The target is a cyclophilin-like domain-containing protein from Eubacteriales, and the sequence used here may be just one domain of it.

Target sequence: MNSIGITKKTENSAENGETAIKITVGDVVLDGILYNTVLAEEIKTYFPLTISMVGYGGREYYGGIDFYPQHLEGGQKTFENGNITYCEAHHNMAIFYAQTDNPNLSVDVIPIGKVTSDLSVFDDLSGSVQITFALAE

The starting design is a minibinder of 69 residues: QSVEELLADAREKMEKAVNKYRESGELTKDQAIEALSDILYGFLDAPDLTYEERGRFHRIFMKKVALVN

Structure prediction before any mutation:
């Protein structure tokens, strides 16, 4: 039996270096990824990570964290919808779900990943919510 | 100003925002949480806070959010 030069592509998993994650918002489970950055790898070591988050500005849900990320480089005052970020100045994590009329943030955030599925759940939330970040596996 | 005085000030300002929701109805739930967030960020912007001190402000904030939730 010869080996077939099978071009069976099993590369339908996450891109090289990115980590597939699940984000649980109440009863809804979203798909996402963590980027291949030193900070994202550091924060991944705390998964499964549950954060009490609140909405702010009509654009994000955020919550404080109880650990102290060490690998903090760069930062930016802009975001893509779906970005999962860390903010050193405020010591919080956030999920951004919408652009507003004034897209610039007041402080730098460091993107660590992105929600890749539908973001509409965030439009219907109120008050504080428990959000859990976990490895997809 | 000591961190304890700042924490007391934060607690007082946040309680006033909660009361605009609970007592007067001037704010909706989400408006009260927005006001609480504005107050929190005002204190977190202070220079020279340690990470632990920022955590203390977040804990006060979450206790006040629970009164609105």
């Amino acid at each position: 039996m010869n080996s077939i030069g099978i071009t069976k592509k099993t590369e339908n998993s996450a891109e090289n270096g990115e980590t597939a994650i699940k984000i649980t918002v109440g009863d809804v489970v979203l798909d996402g990824i963590l980027y291949n950055t030193v900070l994202a790898e550091e924060i991944k070591t705390y998964f499964p990570l549950t954060i009490s988050m609140v909405g702010y500005g009509g654009r994000e849900y955020y919550g404080g964290i109880d650990f102290y990320p060490q690998h903090l480089e760069g930062g930016q005052k802009t975001f893509e919808n779906g970005n999962i970020t860390y903010c050193e100045a405020h010591h919080n994590m956030a999920i951004f779900y919408a652009q507003t009329d004034n897209p610039n943030l007041s402080v730098d955030v460091i993107p660590i990943g992105k929600v890749t599925s539908d973001l509409s759940v965030f439009d219907d939330l109120s008050g504080s919510v428990q959000i859990t970040f976990a490895l997809a596996e | 100003q000591s961190v304890e005085e700042l924490l007391a000030d934060a607690r007082e300002k946040m309680e006033k925002a909660v009361n605009k929701y609970r007592e007067s109805g001037e704010l909706t739930k989400d408006q009260a949480i927005e006001a609480l967030s504005d107050i929190l960020y005002g204190f977190l912007d202070a220079p020279d806070l340690t990470y632990e001190e920022r955590g203390r402000f977040h804990r006060i904030f979450m206790k006040k959010v629970a009164l609105v939730n």

The site on the target spans strands carrying V54, Y56 and Y62, a short helical stretch from E88 to H90, and loops that include G57, I65 to Q70, and S126 to S128. The binder meets it mainly with its second and third helices. All structures and binding changes described here come from computation, and none has been observed experimentally. Each trial edits the best design so far, called the incumbent, and is compared with it.

Trial 1. Binder Y41 rests against target Y56, Y62 and H90 and forms a hydrogen bond with target N92. What does Y41M do?

Prediction: The variant ranks higher and becomes the incumbent. Methionine gives up the bond to N92 but still lies against the same rings. This suggests that nonpolar contact matters more here than the tyrosine's hydroxyl, which can be costly to bury.

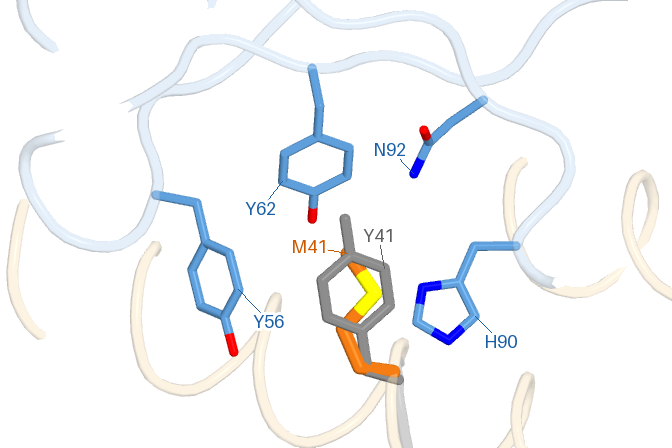
Y41M beside target Y56, Y62, H90 and N92, with the old side chain in gray, the new one in orange and target residues in blue. Dashes in these pictures mark polar contacts in a single prediction; a bond that most other predictions lack is treated as absent in the text.

Trial 2. Binder M41 now sits among target Y56, Y62 and H90. How does M41A compare?

Prediction: Binding is predicted to be far weaker, and no reliable pose emerges. Alanine's methyl group is probably too small to fill the space between the rings. M41 stays.

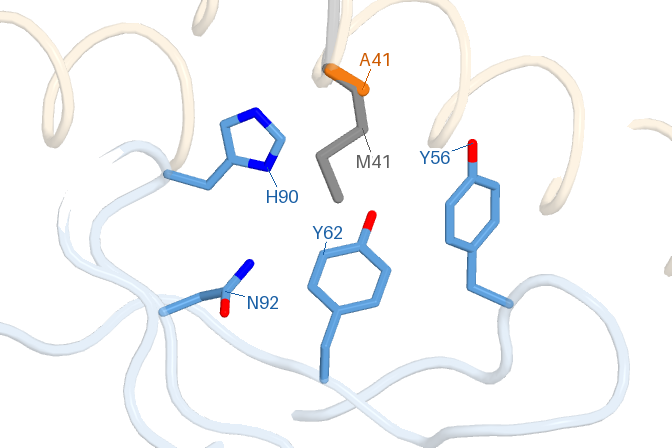
M41A, overlaid on the earlier pose, with target Y56, Y62, H90 and N92.

Trial 3. Binder E34 lies against target Y56 and hydrogen-bonds to the backbone of G57, while binder L40 contacts target Y62. What follows from E34Q with L40I?

Prediction: The modelled interface deteriorates sharply. Q34 keeps the Y56 contact without the backbone bond, and I40 only grazes Y62. Binder D30 still touches target S126 but no longer bonds to it, and binder I33 leaves target G127. An amide is a weaker acceptor than a carboxylate, and isoleucine branches earlier than leucine, so either edit could be responsible.

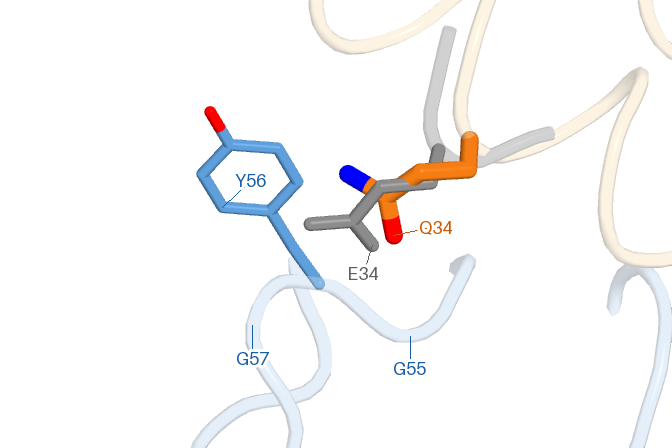
E34Q with target G55, Y56 and G57.

Trial 4. With binder E34 again touching target Y56 and bonded to the G57 backbone, what is the effect of E34F?

Prediction: This edit is expected to reduce affinity greatly, and the binder's placement becomes uncertain. A phenyl ring might seem a natural partner for Y56, but it cannot accept the backbone hydrogen bond, and it may also be too bulky.

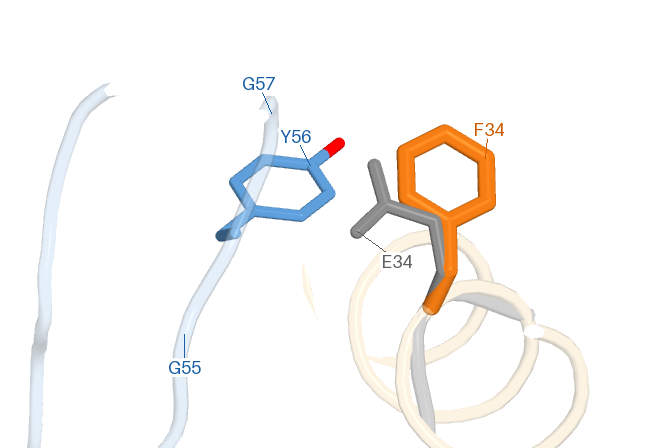
E34F, overlaid on the earlier pose, with target G55, Y56 and G57.

Trial 5. Binder V65, late in the third helix, leans on target V54. How does V65S fare?

Prediction: It ranks far lower, with no dependable model of the complex. Serine is smaller and polar, so it probably fails to cover the nonpolar surface of V54.

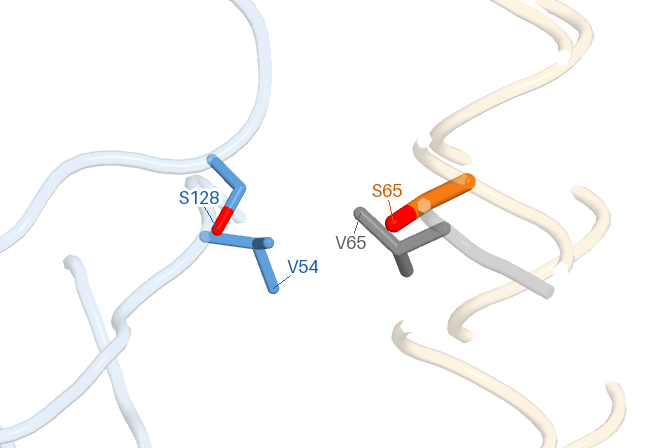
V65S with target V54 and S128.

Trial 6. Binder D30 hydrogen-bonds to target S126, and the binder's terminal N69 bonds to target S128, including its backbone. What happens with D30M and N69D together?

Prediction: The variant is predicted to bind much more weakly and has no well-defined pose. Methionine is a poor partner for a serine hydroxyl, and aspartate lacks asparagine's ability to donate hydrogen bonds. Both could loosen the hold on this loop, but their effects cannot be separated.

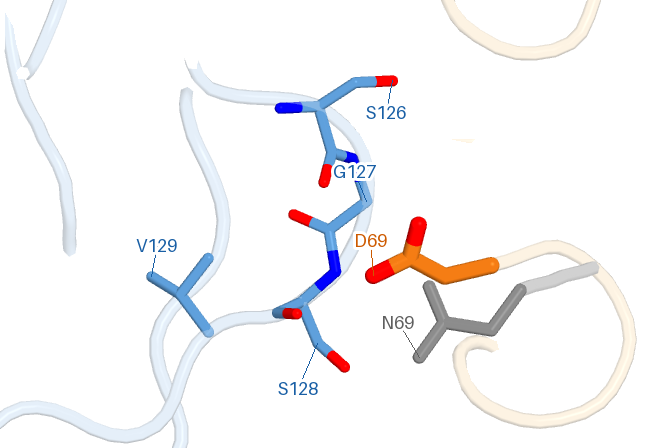
N69D, overlaid on the earlier pose, with target S126, G127, S128 and V129.

Trial 7. Binder L44 sits against target H90, and binder N69 bonds to target S128. Where do L44F and N69L leave the design?

Prediction: It ranks far below the incumbent, and its position on the target is unresolved. Phenylalanine may crowd H90, while leucine's side chain cannot form hydrogen bonds. Position 69 has now changed in two variants that rank lower, but never alone, so its own importance remains uncertain.

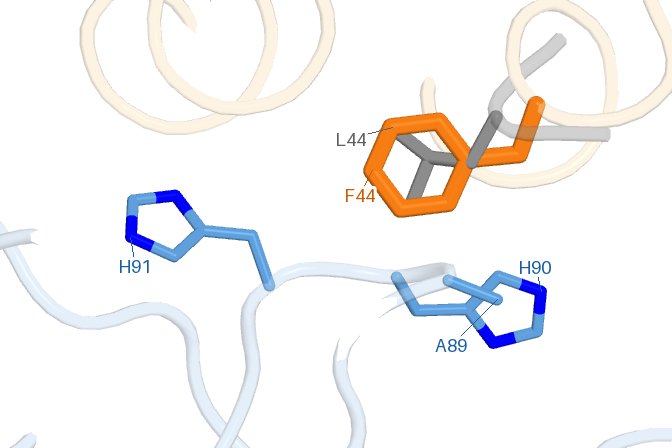
L44F with target A89, H90 and H91.

Trial 8. Binder I33 covers target V54 and G127, next to binder E34 at target Y56 and G57. What comes of I33A with E34D?

Prediction: A large loss of affinity is expected. A33 makes no consistent contact, and D34 merely brushes target G55, Y56 and G57. Binder D38 settles against target Y56, but binder M41 loses that ring, and binder D30 loses its bond to target S126. Shortening these neighboring side chains probably leaves the second helix poorly seated.

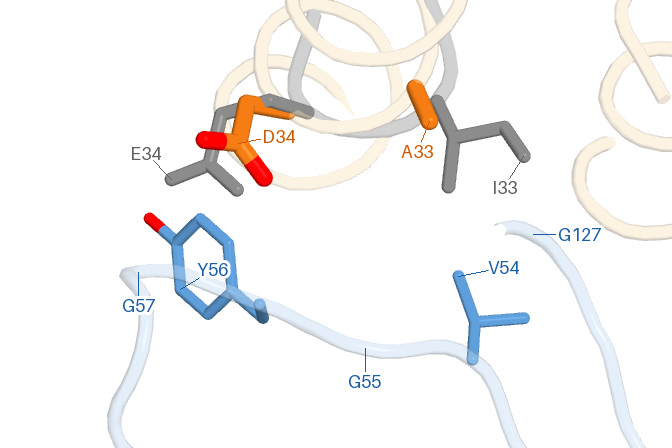
E34D and I33A with target V54, G55, Y56, G57 and G127.

Trial 9. Binder S37 nestles against target Y56 and Y62 and hydrogen-bonds to Y62, while binder V65 meets target V54. How does the interface respond to S37N and V65L?

Prediction: The modelled interface deteriorates greatly, leaving no trustworthy pose. Each edit keeps the polar or nonpolar character of its position but adds bulk, so crowding is a plausible cause. The trial cannot show which position is the more sensitive.

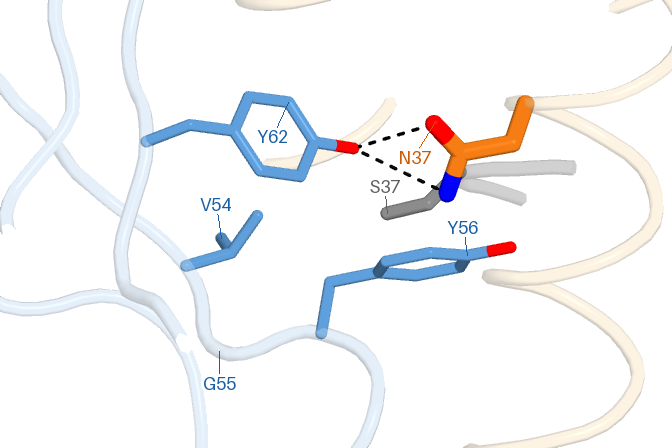
S37N with target V54, G55, Y56 and Y62.

Trial 10. Binder K29 only skims target S126, whereas binder D30 hydrogen-bonds to it. What do K29H and D30H bring?

Prediction: Much weaker binding is predicted, and the binder finds no convincing placement. Histidine can form hydrogen bonds, but its ring may not match the geometry of the aspartate. As in trial 6, D30 changes alongside another residue, so the loss cannot be assigned to it alone.

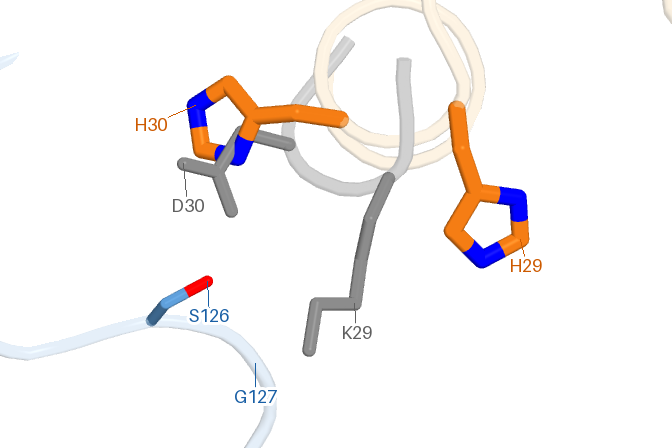
D30H and K29H, overlaid on the earlier pose, with target S126 and G127.

Trial 11. Binder K29 has that faint contact with target S126. Binder Y51 lies against target Y68, E88 and H91 and hydrogen-bonds to Y86 and the P69 backbone. What is the result of K29Y with Y51E?

Prediction: The pair ranks far lower, and the complex cannot be modelled with confidence. Y51E is the likelier cause, since it removes a well-connected ring and could put a negative charge near target E88. A contribution from K29Y cannot be excluded.

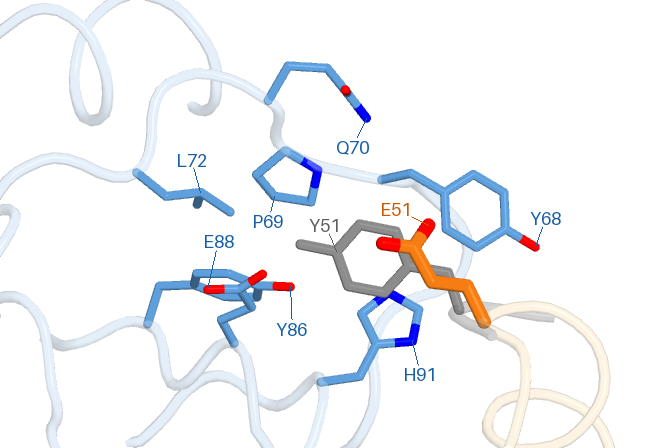
Y51E, overlaid on the earlier pose, with target Y68, P69, Q70, L72, Y86, E88 and H91.

Trial 12. Binder M41 contacts target Y56, Y62 and H90, and binder G55 hardly reaches target H91. What happens with M41F and G55F?

Prediction: The modelled interface improves, and the new incumbent carries both edits. F41 meets the same rings as methionine, while F55 makes new contact with target I65 and D66. This comes despite binder Y51 losing its bond to target Y86 and binder R54 losing contact with target A89.

F41 may suit its aromatic neighbors by offering a ring without a hydroxyl. F55 covers surface that glycine cannot reach, and replacing glycine may also steady the helix. Neither edit is tested alone, so the gain belongs to the pair.

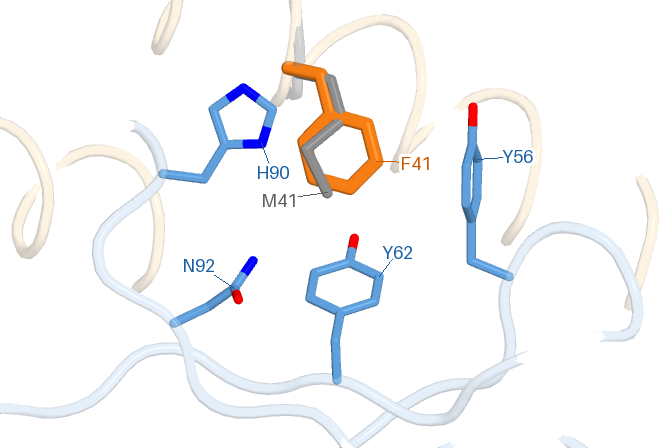
M41F with target Y56, Y62, H90 and N92.

Trial 13. In this incumbent, binder E34 still touches target Y56 and bonds to the G57 backbone. What does E34D do by itself?

Prediction: The variant is predicted to bind more weakly. D34 makes only glancing contact with target G55, Y56 and G57, and the hydrogen bond is gone. The charge is unchanged, so the side chain's reach appears to matter. The drop is smaller than in trial 8, which hints that I33A adds to the loss there, although the two trials start from different incumbents.

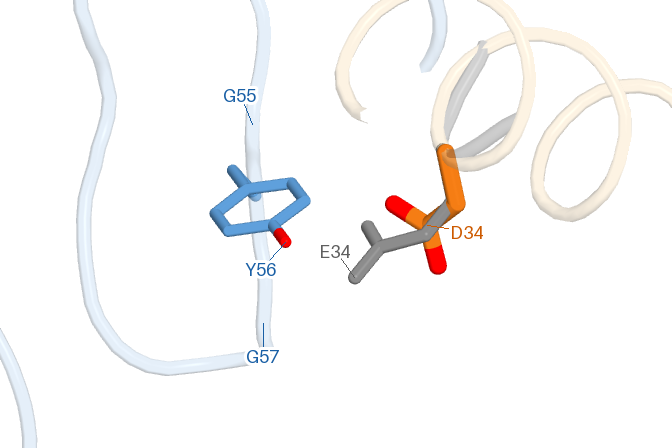
E34D with target G55, Y56 and G57.

Trial 14. Binder E34 engages target Y56 and G57, and binder F55 rests on target I65 and D66. How do E34I and F55M compare?

Prediction: Together they are expected to reduce affinity sharply. The binder adopts a different pose, in which neither new residue keeps a steady hold on the target. Isoleucine cannot supply the backbone bond, in keeping with the other losses at position 34. With the whole pose changed, little can be concluded about methionine at 55.

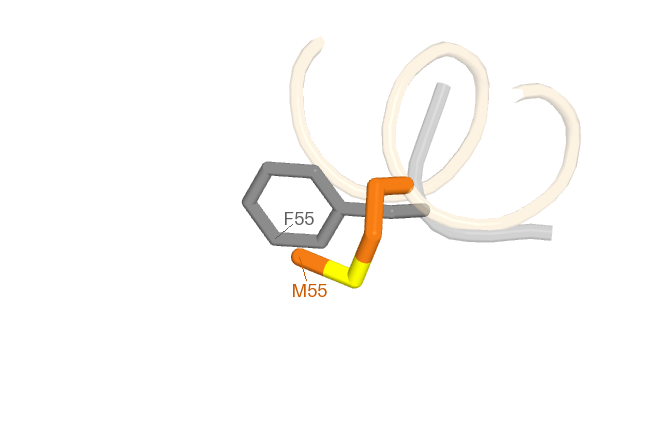
F55M, with the old binder overlaid on the variant's pose and no target residue near enough to be drawn.

Trial 15. Binder L40 lies against target Y62. What is the effect of L40F?

Prediction: It ranks far lower, even though F40 still contacts Y62. At one end of the site, binder D30 gains contact with target S126 and a bond to the G127 backbone, and binder N69 presses closer to target S128. At the other, binder Y51 loses its bond to the target's P69 backbone, binder R54 leaves target H91, and binder F55 leaves target I65. The larger ring may tilt the binder, lifting the start of its third helix.

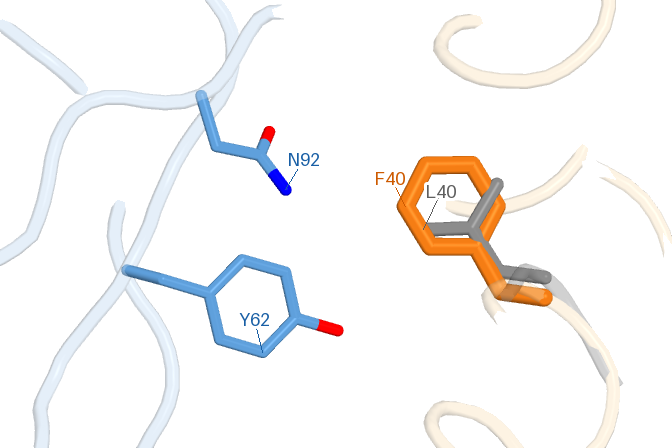
L40F with target Y62 and N92.

Trial 16. Binder H58 sits over target G64 and hydrogen-bonds to the backbone of target H90. What does H58G do?

Prediction: The variant is predicted to bind far more weakly, with no credible pose. Glycine has no side chain to make these contacts, and its flexibility may also weaken the third helix. H58 stays.

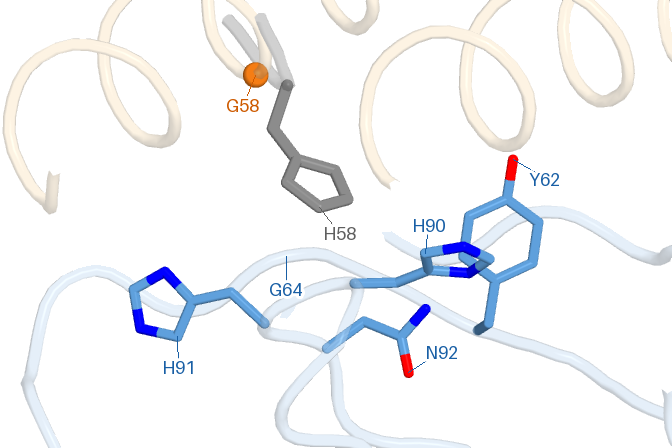
H58G, overlaid on the earlier pose, with target Y62, G64, H90, H91 and N92.

The best design overall comes from trial 12 and differs from the start by Y41F and G55F. It ranks far higher than the starting design, and its interface is predicted with confidence.

Final sequence: QSVEELLADAREKMEKAVNKYRESGELTKDQAIEALSDILFGFLDAPDLTYEERFRFHRIFMKKVALVN

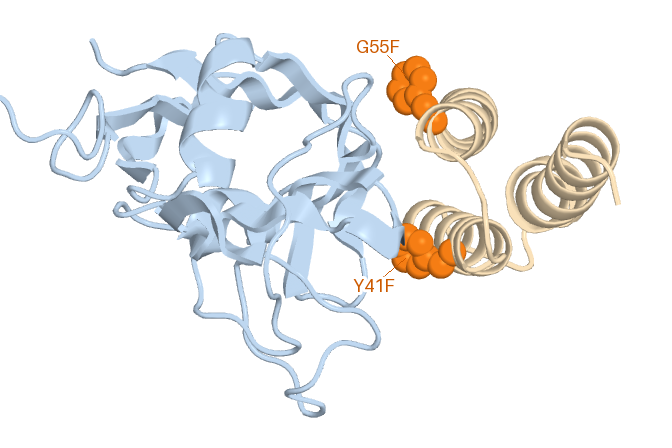
The whole final complex, with the target in pale blue, the binder in pale orange and the side chains that differ from the start as orange spheres.

For this target, the predictions favor a substantial nonpolar side chain at binder position 41, among target Y56, Y62 and H90. Methionine works there, as does phenylalanine when paired with F55 reaching toward target I65 and D66. Single edits also support keeping leucine at 40 against target Y62 and valine at 65 against target V54. Bonds to the target's backbone appear just as important, calling for the length and carboxylate of glutamate at 34 and for histidine at 58.

The case for keeping binder D30, I33, S37, L44, Y51 and N69 is less direct, because each changes only in combination. Binder D38, D45, R54, F61 and M62 also contact the target in the final model but remain untested. The predictions argue against leaving a gap at 41 or 58, putting a small polar residue at 65, adding a ring at 40, and making 34 shorter or nonpolar.